# Mutating a minibinder against a TnsA endonuclease C-terminal domain-containing protein

Our starting design is an 82-residue minibinder with three helices, and it lays its first two along a bacterial TnsA endonuclease C-terminal domain-containing protein. The target sequence may represent just one domain of that protein.

Here is the target: KKKLAEDWDKLKPKFRAAHRYAADKGWKFKIISETRLYDQYWENINFLKKFRRSHIDAVDQQLLLDTLQKLGQSTINQLPAHLFKDKTNVLKGIHQVWALVAKRMIACDLYCPLTAETVIWVNQNDAFVRNI

And here is the starting binder: SNEEILLYLHEARRALAQVASQAKSRGDLPEMREFLAMITEAVDAAIDILNAPPAVKELLREQFSRQAESFRRALDEAERAS

Predicted complex (target, then binder):
């Protein structure tokens, strides 16, 4: 609901209350964030390291970001295919999309496997950019 | 942060899956339905505050809805078996 959208600090305890409720009942489950056993996130960070210093053509960058913003969301393979006709430019585009993800200009869910079908969107939050 | 919100959404879905797997061996099904209600409220609010385009928020709502439905079906099945 809209009234809860204003304060993540107030919402986070609701998740913890649900977890405590479950624990009080004796139900068993693992919490990913406490154990750092969520290897997917760290695998994705390691994958993206090789793209952090990649050159991105300035014209391509503007086209990719403008188009993604207009679409709202796309995928790694669909966005370059939308913009470029030939296979070589599509492959170059895919590489540049990964580079934009590594630079935090394009966002995705880093807790899911990163694939050609990974959903992407323009990064809406400067906090992600600062944390790179 | 958006990254923390996404983590909590993943934890919520995983918690539902793990609790649902215990439904047949436990007699506290009404309590499990209450747990679903608590998690659903928190997830809906978290998606609302996520800084992402509406299309992305809709995909996340659909993801959670599928997990919630799977949870309900597991509880219904456990209830019929009891």
């Amino acid at each position: 609901k809209k009234k809860l959208a204003e304060d993540w600090d107030k919402l986070k305890p609701k998740f913890r209350a649900a977890h405590r409720y479950a624990a009080d009942k004796g139900w068993k489950f693992k919490i990913i964030s406490e154990t750092r056993l969520y290897d997917q996130y760290w695998e994705n960070i390691n994958f993206l390291k090789k793209f952090r210093r990649s050159h991105i053509d300035a014209v391509d960058q503007q086209l990719l970001l403008d188009t993604l913003q207009k679409l709202g969301q796309s995928t790694i393979n669909q966005l370059p295919a939308h913009l470029f006709k030939d296979k070589t430019n599509v492959l170059k585009g895919i590489h540049q999309v990964w580079a934009l993800v590594a630079k935090r200009m394009i966002a995705c869910d880093l807790y899911c496997p990163l694939t050609a079908e990974t959903v992407i969107w323009v990064n809406q939050n400067d906090a992600f950019v600062r944390n790179i | 942060s958006n990254e923390e919100i996404l983590l909590y959404l993943h934890e919520a879905r995983r918690a539902l899956a793990q609790v649902a797997s215990q439904a047949k061996s436990r007699g506290d099904l009404p309590e499990m339905r209450e747990f679903l209600a608590m998690i659903t409220e928190a997830v809906d609010a978290a998606i609302d505050i996520l800084n992402a385009p509406p299309a992305v928020k809709e995909l996340l709502r659909e993801q959670f809805s599928r997990q919630a439905e799977s949870f309900r079906r597991a509880l219904d099945e456990a209830e019929r078996a009891s």

Binder helices 1 and 2 meet a stretch of the target rich in aromatic residues: W8, F15, Y21, W27 and F29. The early turns of helix 1 also reach target Y41, D109 and Y111, while the second loop and helix 3 lie near target W121 and Q124.

Every structure and every change in binding that we discuss is a computational prediction, unconfirmed by measurement. All mutations are in the binder, and we compare each mutant with the baseline, meaning the best design up to that point.

## N2S and P53T

The mutant carrying N2S and P53T is a far poorer predicted binder. Binder N2 lies against target F128, and serine makes no lasting contact. In the second loop, proline touches target W121 and Q124, whereas threonine keeps only Q124. The hydrogen bond from binder E3 to target Y41 also goes. Losing a rigid proline beside an aromatic ring could be costly, but we cannot separate the two mutations.

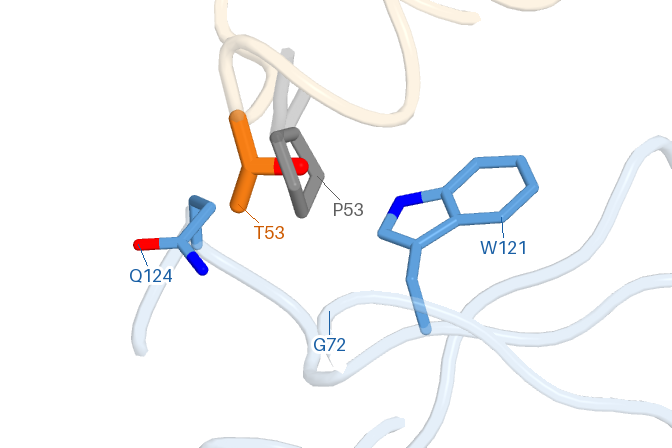
P53T near target G72, W121 and Q124, with the old side chain in gray, the new one in orange and target residues in blue. Dashes in these pictures mark polar contacts in a single prediction; a bond that most other predictions lack is treated as absent in the text.

## D44E

D44E is predicted to be neutral. Neither aspartate nor glutamate at this helix 2 position holds a contact with the target, so a longer side chain with the same charge presumably has little to act on.

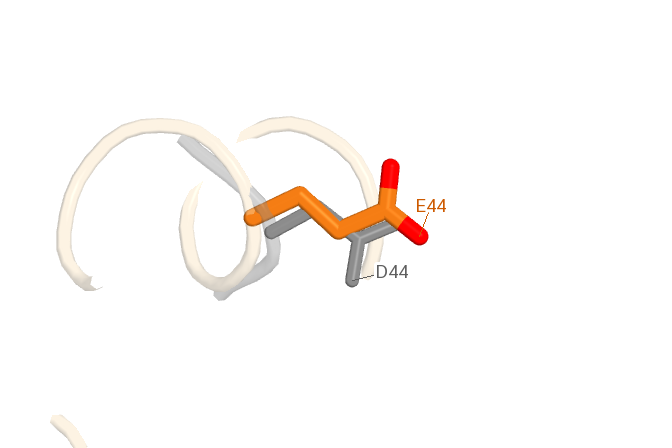
D44E, with no target residue close enough to be drawn.

## M32Y and M38W

Together, M32Y and M38W come out far behind in the prediction. On helix 2, M32 rests against target W27, and M38 against target A17, A18 and Y21. With these flexible methionines replaced by bulky rings, the binder can no longer be placed reliably. Crowding is a plausible cause, at either site or both.

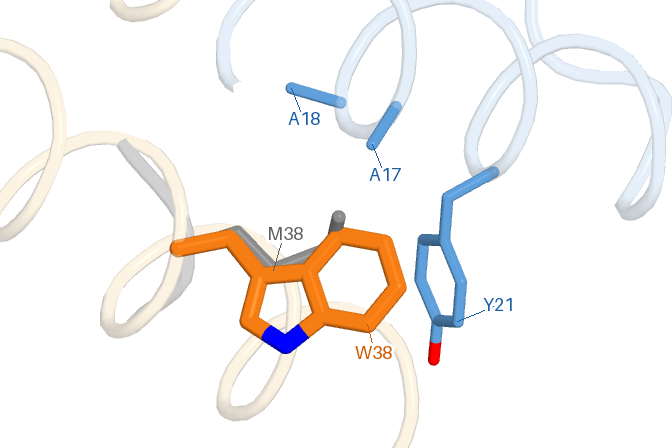
M38W beside target A17, A18 and Y21.

## Y8H

Y8H makes little difference to predicted binding. The tyrosine on helix 1 touches target W8, K12 and F15. Histidine lets go of the lysine but stays with both aromatic residues, which suggests that a smaller ring can do the essential work here.

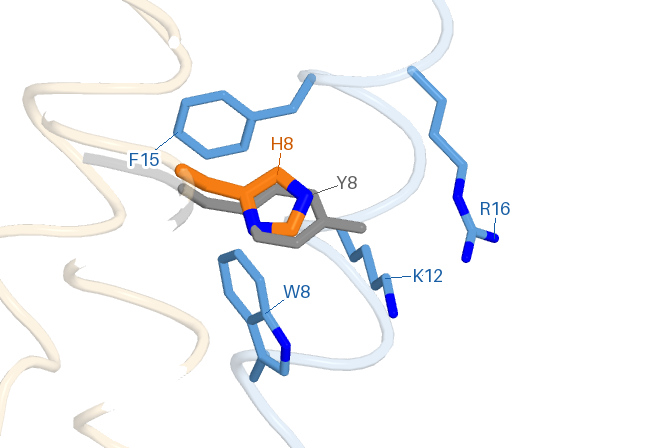
Y8H among target W8, K12, F15 and R16.

## E3D, F35Y and A45G

Combining E3D, F35Y and A45G gives a better predicted binder. The shorter aspartate on helix 1 keeps the hydrogen bond to target Y41 but gives up side-chain packing with Y111 and F128. On helix 2, tyrosine occupies the same site as phenylalanine, among target A18, Y21, A22 and W27, and glycine only grazes the target L11 that alanine lay against.

Meanwhile, binder A12 and A15 gain contact with target F15 and F29, respectively. Perhaps the helices settle a little differently, though no single mutation can take the credit. All three enter the baseline.

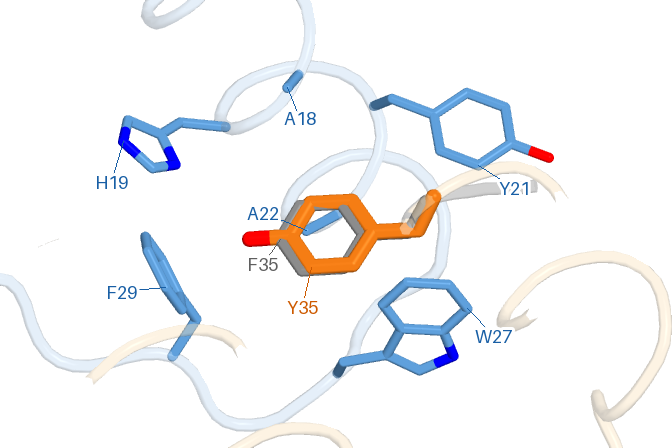
F35Y with target A18, H19, Y21, A22, W27 and F29.

## A15L, Y35R and I39V

The set A15L, Y35R and I39V is predicted to be strongly deleterious. In the baseline, binder A15 touches target F29, I39 touches target A18, and Y35 fills its largely nonpolar site. The mutant has no dependable docked position. Putting a charged arginine where a ring sat is a reasonable suspect, but the other mutations may contribute.

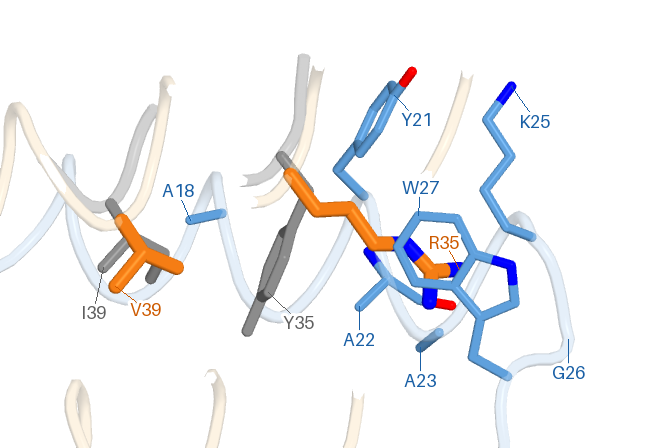
Y35R and I39V, overlaid on the earlier design's pose, near target A18, Y21, A22 and W27.

## A12S

With A12S, the prediction is essentially level. Alanine on helix 1 sits against target F15, and the more polar serine only brushes it. Binder D3 and L6 gain contacts with target Y111 while others slip away, so this small nonpolar contact appears dispensable.

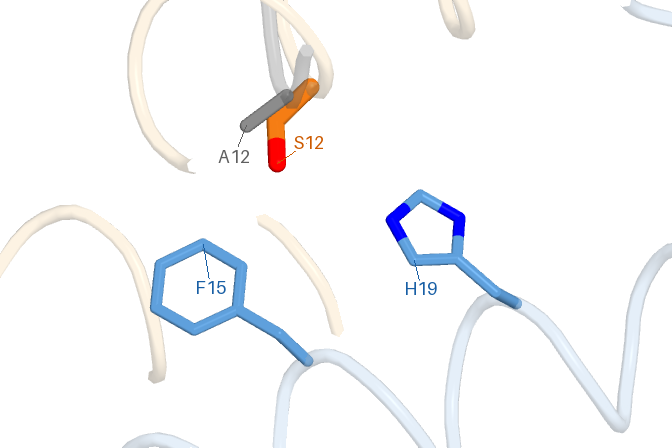
A12S beside target F15 and H19.

## N2Q

N2Q is also predicted to be neutral. In this baseline the asparagine just skims target L4, and glutamine finds no steady partner. The hydrogen bond between binder D3 and target Y41 disappears too, apparently at little cost.

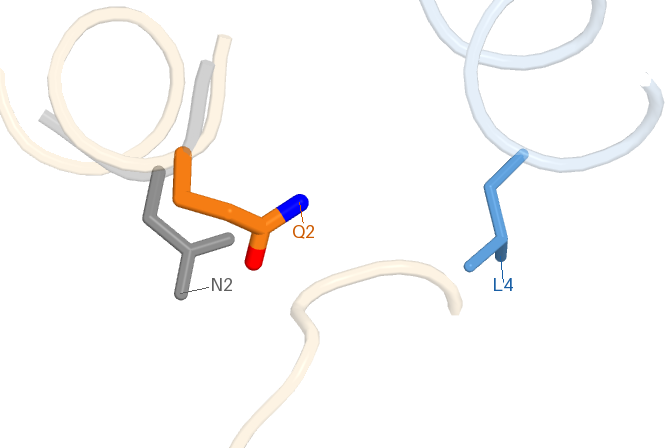
N2Q near target L4.

## S1P, L7H and Y35L

The mutant with S1P, L7H and Y35L falls far behind in the prediction. Binder S1 has only a glancing contact with target W8, but L7 nestles against target L37 and Y111, and Y35 sits between target Y21 and W27. No reliable complex emerges for the mutant. A more polar residue at 7 and the missing ring at 35 could each undermine packing, and we cannot tell which mutation matters most.

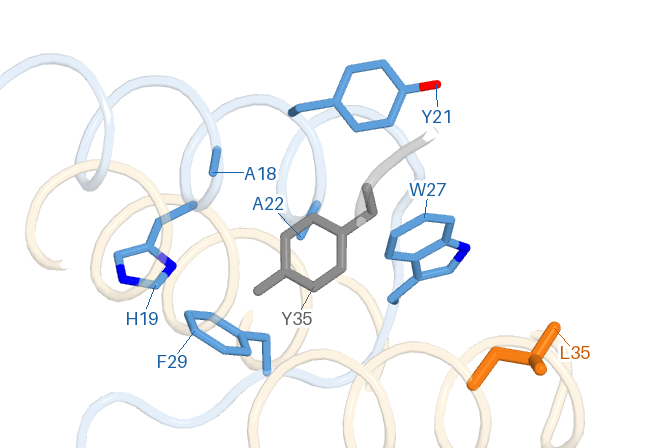
Y35L, overlaid on the earlier design's pose, with target A18, Y21, A22, W27 and F29.

## L59A

L59A leaves predicted binding about where it is. Leucine on helix 3 reaches target V119, and alanine does not. Binder L6 and R14 pick up target Y111 and L37, while a few other contacts fade. The V119 contact seems peripheral, and for now the baseline keeps its leucine.

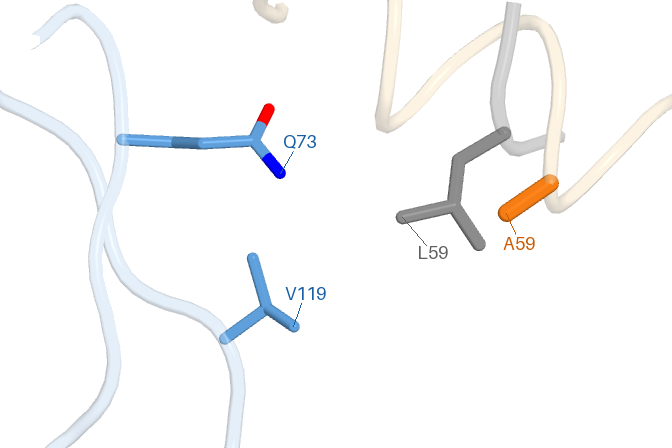
L59A near target Q73 and V119.

## A15L

On its own, A15L is predicted to be beneficial. Alanine on helix 1 touches only target F29, whereas leucine reaches H19 as well. Binder Y8 also gains H19, and binder D3 and L6 engage target Y111, although some contacts elsewhere are lost.

The likely explanation is that leucine fills nonpolar space that alanine leaves open. This also points to Y35R, I39V or the combination as the trouble in the earlier triple mutant. A15L joins the baseline.

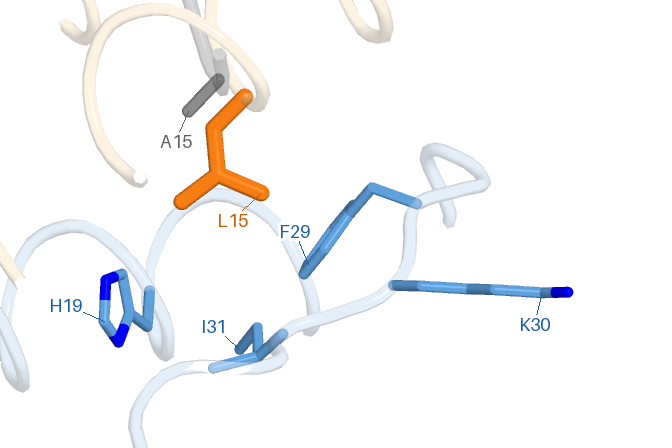
A15L with target H19, F29, K30 and I31.

## I5A

I5A yields a much poorer predicted binder. Both isoleucine and alanine touch target W8, but alanine offers far less surface to the tryptophan ring. Farther along helix 1, binder Y8 and L15 lose target H19. We can infer that the larger side chain helps seat the helix.

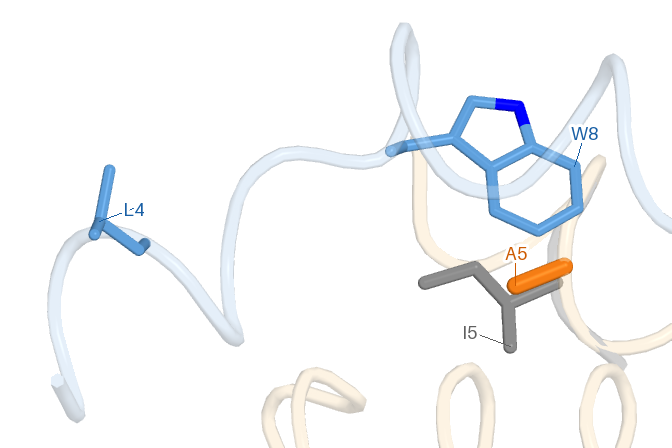
I5A beside target L4 and W8.

## N51Y and L59A

Paired, N51Y and L59A come out ahead in the prediction. In the second loop, asparagine makes a backbone hydrogen bond to target W121 and touches N125. Tyrosine keeps that bond and spreads across target W121, N123 and Q124. At 59, neither leucine nor alanine has a steady contact in this background.

Since L59A alone was neutral in an earlier baseline, the tyrosine's broad surface is the likelier source of the gain. Binder Y8 and L15 lose target H19 here too, so that contact is evidently not essential. We carry both mutations forward.

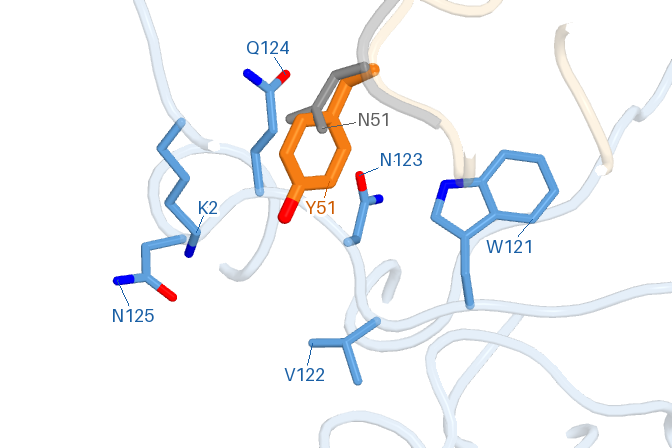
N51Y with target W121, V122, N123, Q124 and N125.

## Y35F, G45A and Y51N

Restoring three starting residues through Y35F, G45A and Y51N is predicted to be highly deleterious. Phenylalanine keeps the same target neighbors as tyrosine, and alanine regains target L11. Asparagine at 51 forms hydrogen bonds to target N125 and the backbone of Q124, but loses the packing with W121 and N123. The result fits the idea that a ring serves this loop better than extra polar contacts, although the other reversions may share responsibility.

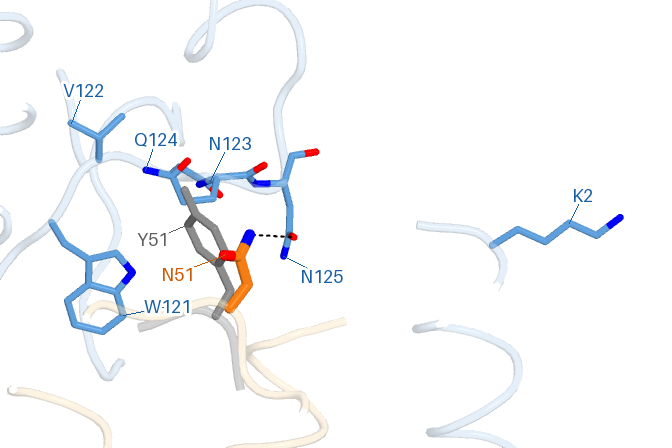
Y51N with target W121, V122, N123, Q124 and N125.

## E11P

E11P lands far behind in the prediction. Glutamate only lightly touches target I31 and L37. Proline rests against L37, while binder A12 loses target F15 and binder R14 loses L37. Proline cannot donate a backbone hydrogen bond, so in the middle of helix 1 it probably distorts the frame that holds its neighbors.

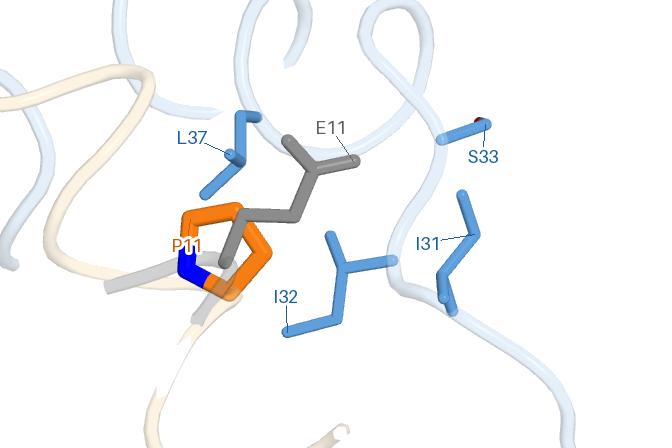
E11P near target I31, I32, S33 and L37.

## Y8F and I49L

The Y8F and I49L mutant is a far poorer predicted binder. Phenylalanine keeps target W8 and F15 but drops K12. At the end of helix 2, isoleucine fits among target A5, E6, W8 and L11, while leucine meets only D7 and W8. Binder M38 and A42 also lose target A17 and K14.

Histidine at 8 dropped K12 without a clear penalty, so suspicion leans toward the altered branching at 49. That remains an inference, since neither mutation appears alone.

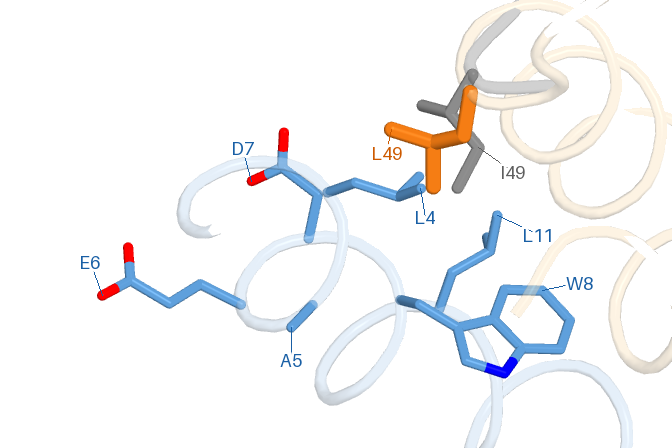
I49L with target L4, A5, E6, D7, W8 and L11.

## V19L and E31Q

V19L with E31Q is predicted to be neutral. On helix 1, leucine keeps valine's contact with target W27 and adds F29, while binder Q22 loses its packing with W27. On helix 2, glutamine lies against target Y21, K25 and W27, just as glutamate does. The negative charge at 31 seems unnecessary, at least in this pairing.

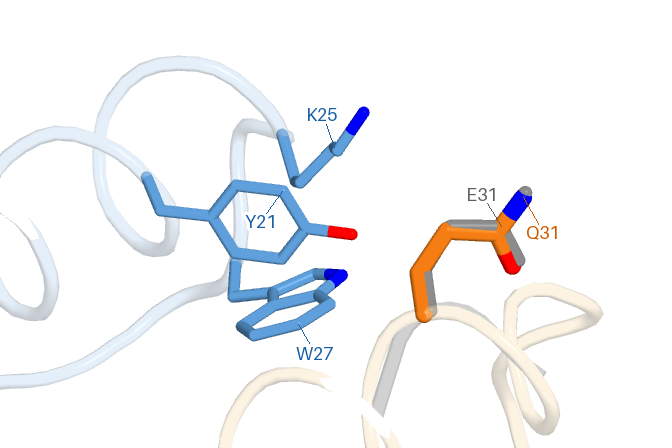
E31Q beside target Y21, K25 and W27.

## L15F

L15F is predicted to be strongly deleterious. Leucine lies against target F29, but with phenylalanine the binder's placement becomes uncertain. Taken with the alanine result, this suggests a space that leucine fills well and that is too tight for a rigid ring.

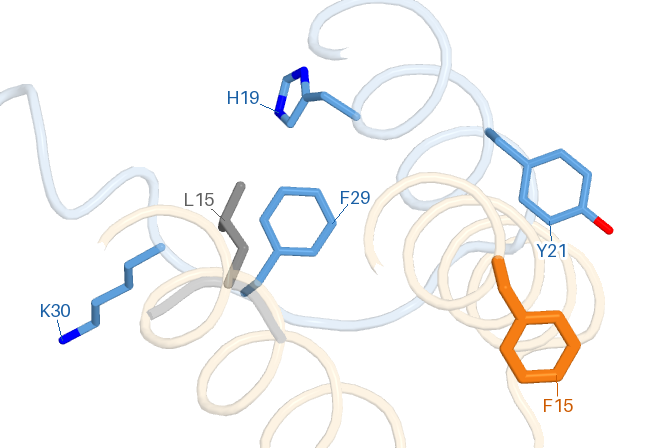
L15F, overlaid on the earlier design's pose, near target H19, Y21, F29 and K30.

## L6E

L6E makes for a much poorer predicted binder. Leucine on helix 1 rests against target D109 and Y111, and the glutamate mutant has no trustworthy docked arrangement. Glutamate would remove nonpolar surface from the tyrosine and bring a negative charge beside the aspartate, and either could explain the result.

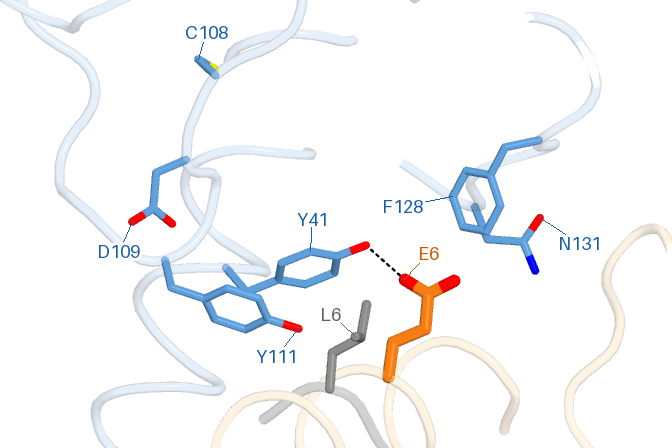
L6E with target Y41, C108, D109, Y111 and F128.

## The resulting design

The best design overall carries E3D, A15L, F35Y, A45G, N51Y and L59A. It is a far better predicted binder than the starting design, and its interface is modelled with confidence.

Its sequence is: SNDEILLYLHEARRLLAQVASQAKSRGDLPEMREYLAMITEAVDGAIDILYAPPAVKEALREQFSRQAESFRRALDEAERAS

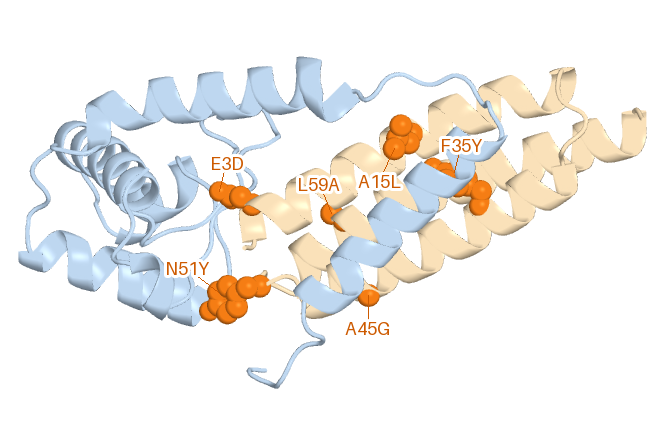
The whole final complex, with the target in pale blue, the binder in pale orange and side chains that differ from the start as orange spheres.

## What this target wants from a binder

The predictions favor well-fitted nonpolar side chains on an unbroken helix 1: isoleucine at 5 against target W8, leucine at 6 against target Y111, and leucine at 15 against target F29. Position 8 accepts tyrosine or histidine beside target W8 and F15.

With less certainty, because these mutations come in groups, they favor leucine at 7, tyrosine at 35 between target Y21 and W27, methionines at 32 and 38, and isoleucine at 49. In the second loop, they lean toward tyrosine at 51 and proline at 53, both against target W121.

Polar contacts border this surface in the model. Binder E4 and E41 form salt bridges with target K12 and K14, and binder Q18 and Q22 hydrogen-bond to the target backbone at K30 and K28, though none of these is tested by mutation. Binder positions 2, 12, 44 and 59 tolerate the mutations tried singly, as do 19 and 31 together.

What the predictions argue against is shrinking position 5, putting a negative charge at 6, placing proline at 11 or forcing an aromatic ring into 15. More tentatively, they discourage bulky rings at 32 and 38 together, and any loss of the ring at 35.